Mutating a minibinder against a DUF4265 protein

A phenylalanine on a loop, beside a stretch of strands fringed with acidic side chains, marked the binding site on the target, a DUF4265 domain-containing protein from Rhodanobacteraceae. The 74-residue binder met this surface mainly through the first of its three helices. All structures and binding outcomes here were computed, and none was measured.

Target sequence: MPGLVKVFFSIQPDEDGYPDVGSESVWARPAGSPDTYTIDNIPFFARQAGLGDTVRAPLQDGVRWFDRVLVESPNSLFRVVCFDENSVDAVADALRSLGCVTEYFKARNLLAVSVPGGDVLEAAEAYLNRQEGAGVLDFEGAIYRE

Starting binder: MKKKKSIDALREILFIQIRRAKEKGDEEIRKLLKEAVKLNDKEKKEEAIRIMKAFYAKDKEEAIRELRKLLKEQ

Backbone model:
Amino acid sequence: MPGLVKVFFSIQPDEDGYPDVGSESVWARPAGSPDTYTIDNIPFFARQAGLGDTVRAPLQDGVRWFDRVLVESPNSLFRVVCFDENSVDAVADALRSLGCVTEYFKARNLLAVSVPGGDVLEAAEAYLNRQEGAGVLDFEGAIYRE
Amino acid sequence: MKKKKSIDALREILFIQIRRAKEKGDEEIRKLLKEAVKLNDKEKKEEAIRIMKAFYAKDKEEAIRELRKLLKEQ
Repeated sequence: MPGLVKVFFSIQPDEDGYPDVGSESVWARPAGSPDTYTIDNIPFFARQAGLGDTVRAPLQDGVRWFDRVLVESPNSLFRVVCFDENSVDAVADALRSLGCVTEYFKARNLLAVSVPGGDVLEAAEAYLNRQEGAGVLDFEGAIYRE
Repeated sequence: MKKKKSIDALREILFIQIRRAKEKGDEEIRKLLKEAVKLNDKEKKEEAIRIMKAFYAKDKEEAIRELRKLLKEQ
């Protein structure tokens, strides 16, 4: 059974200086063709690919650098920041009960959310908009898939 | 006793707000929020966020005035 490997994204800060990191790695599984991998965890900062995407990432000096998406998954990618760090577990649990996958970066209090399409996407957006309106969190979409 | 927010969490919120301002073309708001990100002052970052929540959607010019006031006090 193929094991997981790391795929690296080069991160270029935007014109406002965000994010303040130069690269990010995610776990991925070989996809059966050379230099081809399926992303197996959710990026916190990269916007080029998300969970379930099949990507090209050739090995260059021992590092697999993301090149491009070959096959898009149906998953959208959202990033959520709770105003109170004690709210994160409840928010993550709610999103997971709707059908999302979540990963939490404690040092940045940043919750990355992979959102299946269709009814799950509609429900997750409605939930997040309601929580934002209630002052619990802010969120943004990094990747929108339809 | 009170709701706790780390400085890193406040930075992430401010950057989300900066990206929203950029999408809406609200360049003065975006500029003022970038200055708030630079502050090494947790309470002032919290106040910038409060100003945005209270005014940005309803009265953008008031948000601008309040952010300018906040930044002058450093």

Each candidate was made from, and compared with, the parent sequence, meaning the best design at that point.

The first candidate was R19V/I49L. Binder Arg19 lay against target Tyr18 and paired with Glu140, while binder Ile49 touched that loop phenylalanine, Phe83. The prediction was that binding went down. No reliable pose emerged, so the contacts could not explain why.

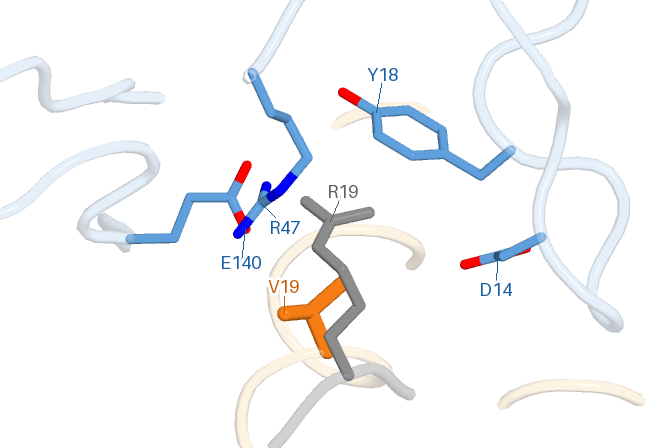
R19V near target Tyr18, Arg47 and Glu140, with the old side chain gray, the new one orange and target residues blue. Each close-up shows one of several predicted models, with close polar atoms joined by dashes; a bond that most other predictions lack is treated as absent in the text.

In S6Q/R20E, the serine had grazed target Glu85, and the arginine had bonded to target Glu132, Asp138 and the Phe139 backbone. Predicted binding strength persisted. The glutamine found no lasting partner and the glutamate faced a like charge in target Glu132. A new salt bridge from binder Lys22 to target Asp14 may have compensated. The parent sequence stayed.

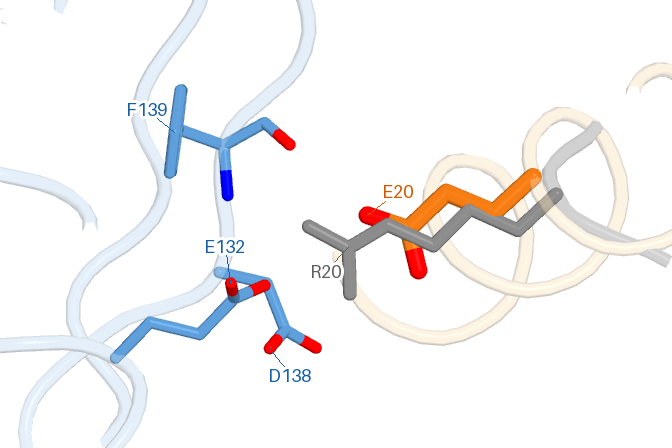
R20E beside target Glu132, Asp138 and Phe139.

K3N/F15W changed a loop lysine with no regular partner and a phenylalanine resting on target Tyr18. Modelled affinity was maintained, and neither mutation was kept. Binder Trp15 also reached target Asp16, but binder Arg19 came off target Tyr18, perhaps an even trade.

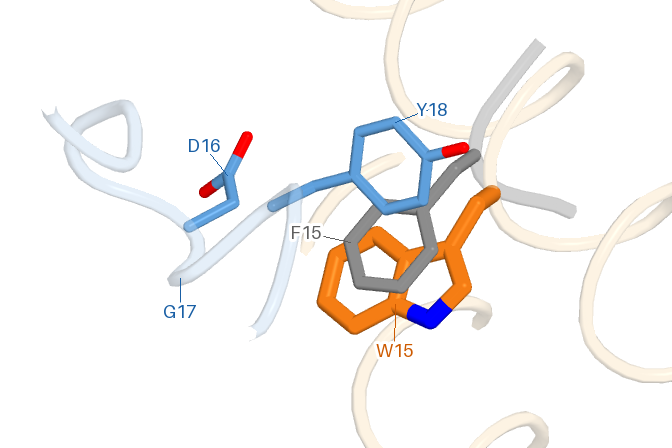
F15W with target Asp16, Gly17 and Tyr18.

I13T replaced a first-helix isoleucine lying on target Val81 and Phe83. It greatly improved predicted affinity and entered the parent sequence. The threonine held on to Val81, while binder Glu12 and Ile16 gained contact with target Leu110, and binder Phe15 with target Gly17. The smaller side chain probably let the helix settle more snugly.

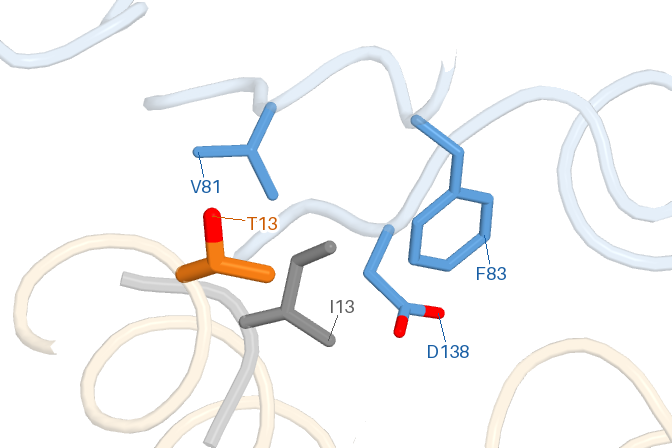
I13T among target Val81, Phe83 and Asp138.

R30Y altered a second-helix arginine salt-bridged to target Glu15 and Asp16. The complex was expected to be less stable. The tyrosine only brushed Glu15, suggesting that a neutral ring was a poor substitute for positive charge beside this acidic loop.

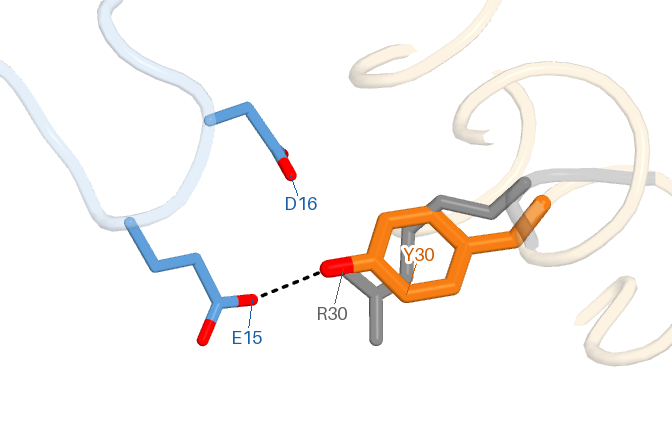
R30Y opposite target Glu15 and Asp16.

In D8E/I16F, the aspartate had skimmed target Ala107 and Arg108, and the isoleucine had sat on the target strands at Val81, Leu110 and Asp138 through Glu140. Computed binding deteriorated sharply. Binder Glu8 remained peripheral, and the new ring added target Arg79 and Val80, but binder Gln17 lost its hydrogen bond to target Asp138. The ring may have crowded its neighbor.

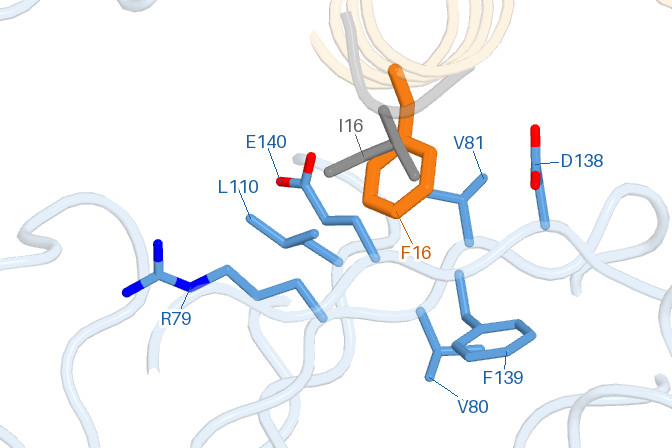
I16F over target Arg79, Val80, Val81 and Asp138.

I16F/K24R paired the same mutation over the strands with one at binder Lys24, which bridged to target Glu132. The call was for lower predicted binding. The arginine preserved that bridge, but binder Gln17 again lost its hydrogen bond, casting suspicion on the shared phenylalanine without isolating it.

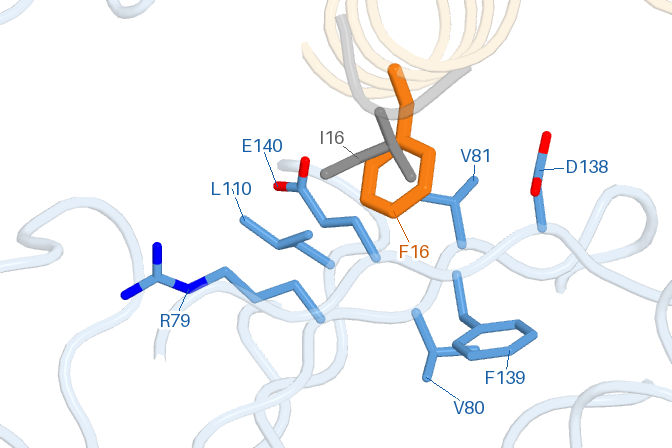
I16F with target Val81, Leu110, Asp138, Phe139 and Glu140.

Next came E12I/R20K. The glutamate had hydrogen-bonded to target Tyr18 and paired with Arg108, and the arginine had engaged target Asn129, Glu132 and Phe139. Predicted binding strength shrank greatly. Binder Ile12 kept the packing but could make neither polar bond, and binder Lys20 missed target Asn129. Either loss could have mattered.

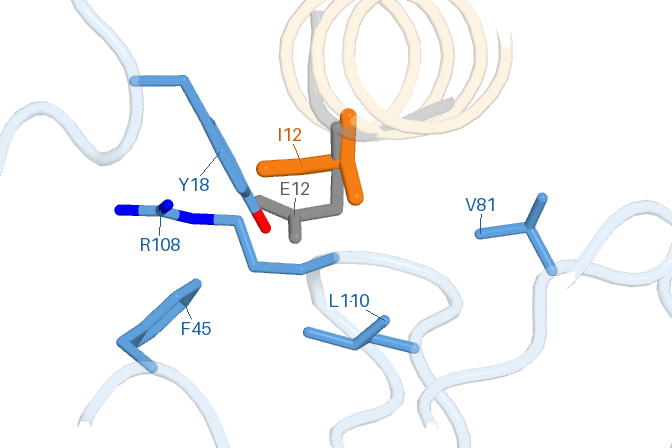
E12I among target Tyr18, Arg108 and Leu110.

R20K/I49V changed that arginine again, along with the third-helix isoleucine on target Phe83. Relative to the parent sequence, computed affinity decreased steeply. The lysine paired with target Glu132 and Asp138, and the valine still touched Phe83, but the contacts with target Leu110 and Gly17 that came with I13T disappeared. Since glutamate had earlier been tolerated at position 20, a shifted helix seemed likelier than a strict need for arginine.

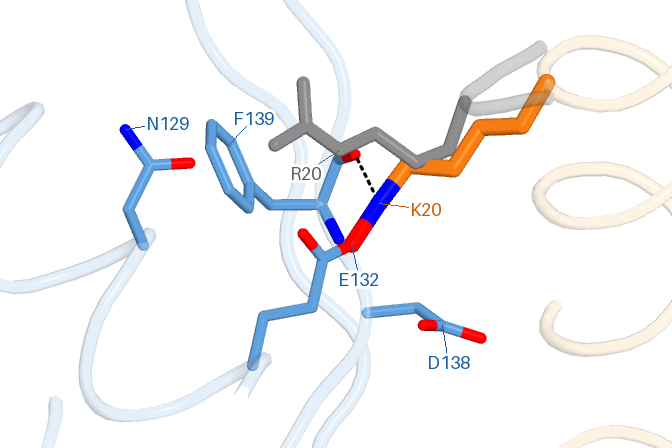
R20K near target Asn129, Glu132, Asp138 and Phe139.

Y56Q replaced a third-helix tyrosine that had no persistent target contact. It weakened predicted affinity. The glutamine had no such contact either, yet binder Glu12 and Ile16 left target Leu110, so the tyrosine may have supported the interface indirectly.

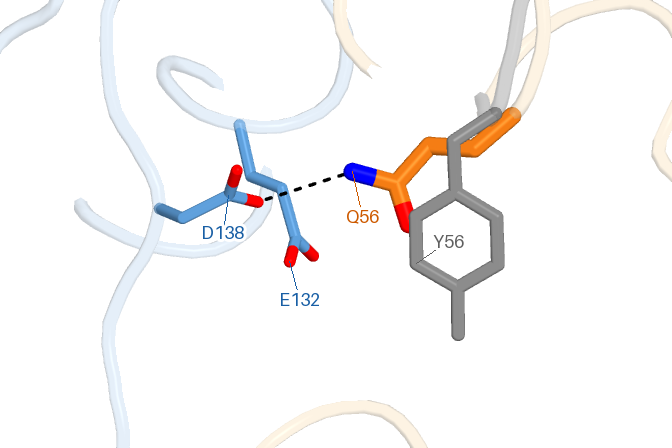
Y56Q with target Glu132 and Asp138.

In K3F/I18Y, the lysine had been near the like charge of target Lys106, and the isoleucine had leaned on target Asp16. The modelled complex was much less stable. The binder could not be placed with confidence, leaving the cause unresolved.

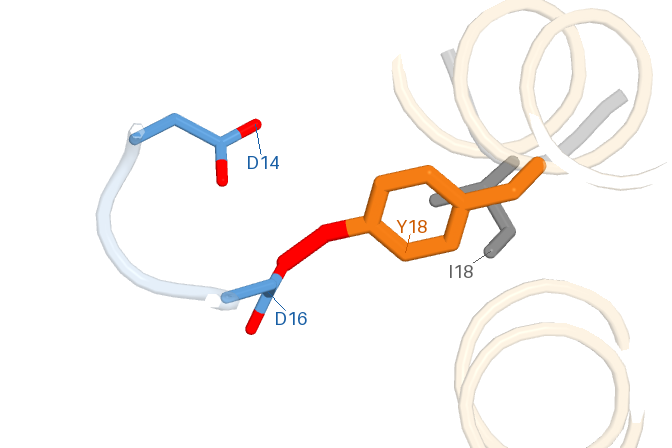
I18Y beside target Asp14 and Asp16.

I16N/Q17S changed both the isoleucine over the strands and the glutamine bonded to target Asp138. Predicted binding improved, and the pair was carried forward. Binder Asn16 still touched target Val81 and now hydrogen-bonded to the backbone of target Arg79 and Phe139, while binder Ser17 preserved the Asp138 bond. Compact polar side chains appeared to suit the available backbone groups, though neither mutation was tested alone.

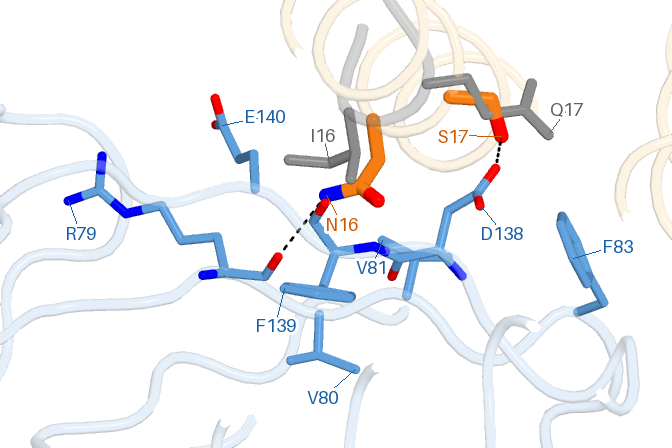
I16N/Q17S against target Arg79, Val81, Asp138 and Phe139.

In R19D/E23V, the arginine had touched target Tyr18 and bridged to Asp14 and Glu140, and the glutamate had bonded to the target's Gly141 backbone. The prediction put binding far down. There was no dependable pose to inspect, but an aspartate among those acids would plausibly be repelled, and valine's side chain cannot hydrogen-bond.

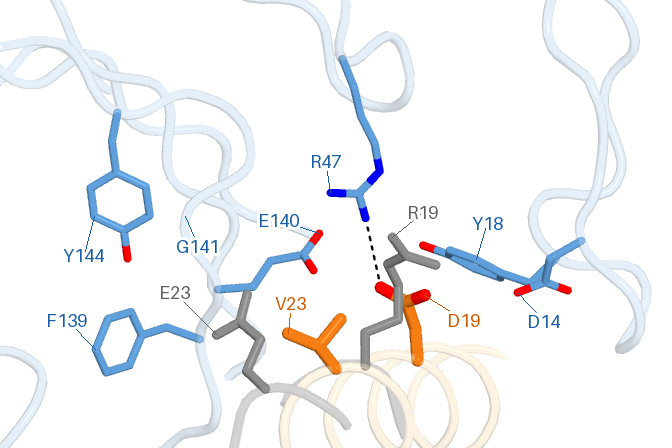
R19D/E23V with target Asp14, Tyr18, Glu140 and Gly141.

K3T/K5F changed the binder's opening loop, where Lys3 sat near target Lys106, and binder Lys5 touched target Glu85 and bonded to the Phe83 backbone. Computed binding strength grew, and both mutations joined the parent sequence. The new ring spread across target Phe83, Asp84, Glu85 and Asn109, and binder Thr13 gained a hydrogen bond to that asparagine. Binder Thr3 had no fixed partner. Broader packing and less repulsion may both have helped.

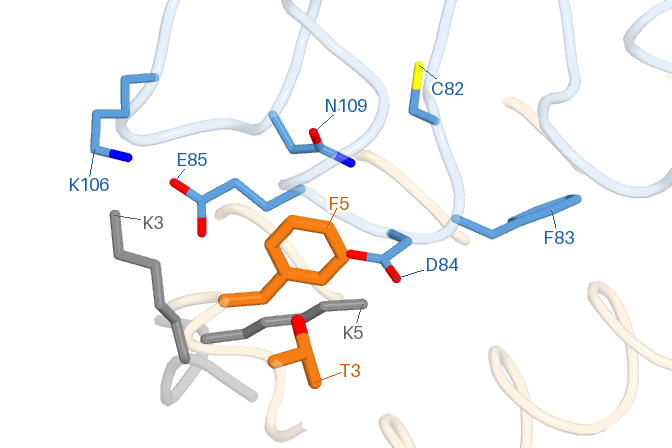
K3T/K5F near target Phe83, Asp84, Glu85, Lys106 and Asn109.

In K4G/N16F, the lysine had just reached target Glu85, and the asparagine had met target Val81 and the Arg79 backbone. Predicted affinity held about level, and the parent sequence stayed. The glycine's backbone bonded to target Glu85, while the phenylalanine exchanged a hydrogen bond for wider packing. The ring may have fitted more easily beside binder Ser17 than beside glutamine, or the glycine may have offset its cost.

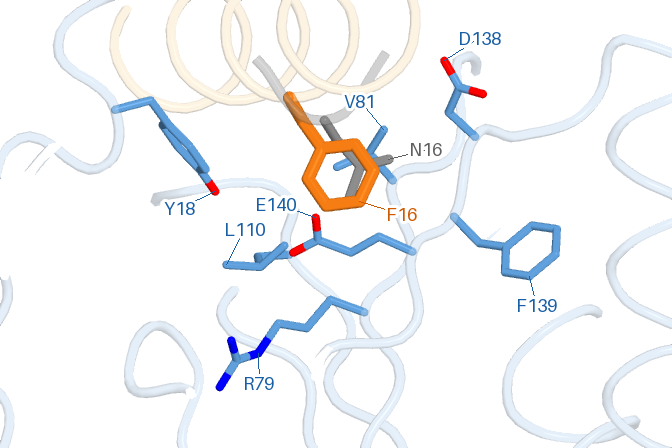
N16F over target Arg79, Val81, Leu110 and Asp138.

K53Y/K58E altered the third helix, where the former lysine lay on target Phe83 and paired with Asp84, and the latter skirted target Gly133 and Ala134. It greatly weakened modelled affinity. The tyrosine touched target Phe83, Gly135 and Val136 but gave up the salt bridge, and the glutamate made no lasting contact. Removing positive charge near an acidic surface was a likely cost.

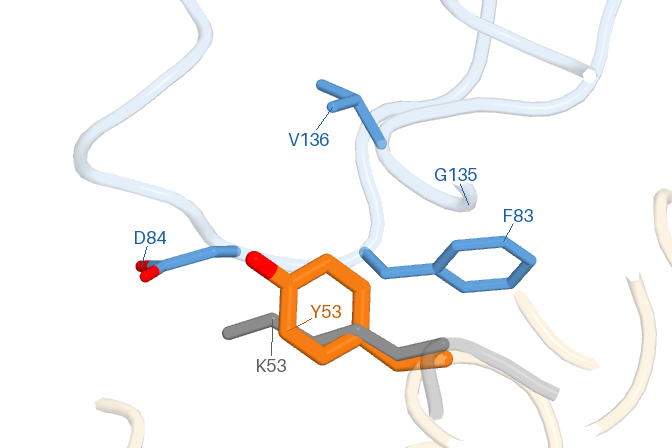
K53Y among target Phe83, Asp84, Gly135 and Val136.

The best design carried K3T/K5F/I13T/I16N/Q17S and was predicted to bind far better than the start, with a confidently modelled interface.

Final binder: MKTKFSIDALRETLFNSIRRAKEKGDEEIRKLLKEAVKLNDKEKKEEAIRIMKAFYAKDKEEAIRELRKLLKEQ

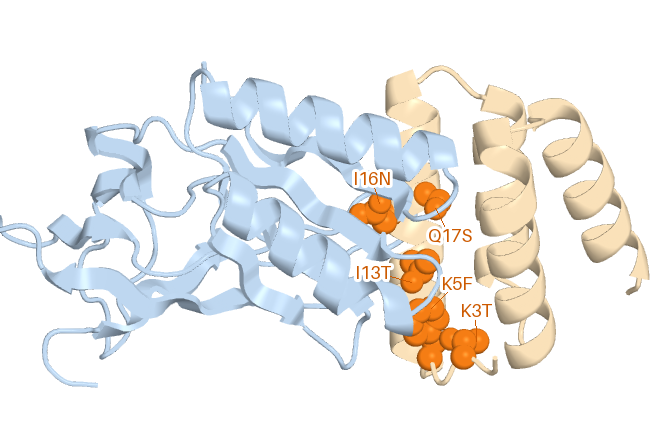
The final complex, with the target pale blue, the binder pale orange and side chains that differ from the start as orange spheres.

Overall, the predictions favored compact polar residues where the binder's first helix crossed the target strands: threonine at 13, the only gain traced to a single mutation, and asparagine with serine at 16 and 17. Around target Phe83, they favored packing from binder Phe5, introduced alongside Thr3, and from the retained Ile49 and Lys53. The preferred designs also kept binder Glu12 against target Tyr18 and Arg108, tyrosine at binder position 56, and positive charge at 19, 20, 30 and 53 toward the target's acids, although the evidence at 20 was mixed. The predictions argued against trading salt bridges for uncharged packing, and against a bulky ring at 16 beside Gln17, with the caution that most of those mutations were tested only in pairs.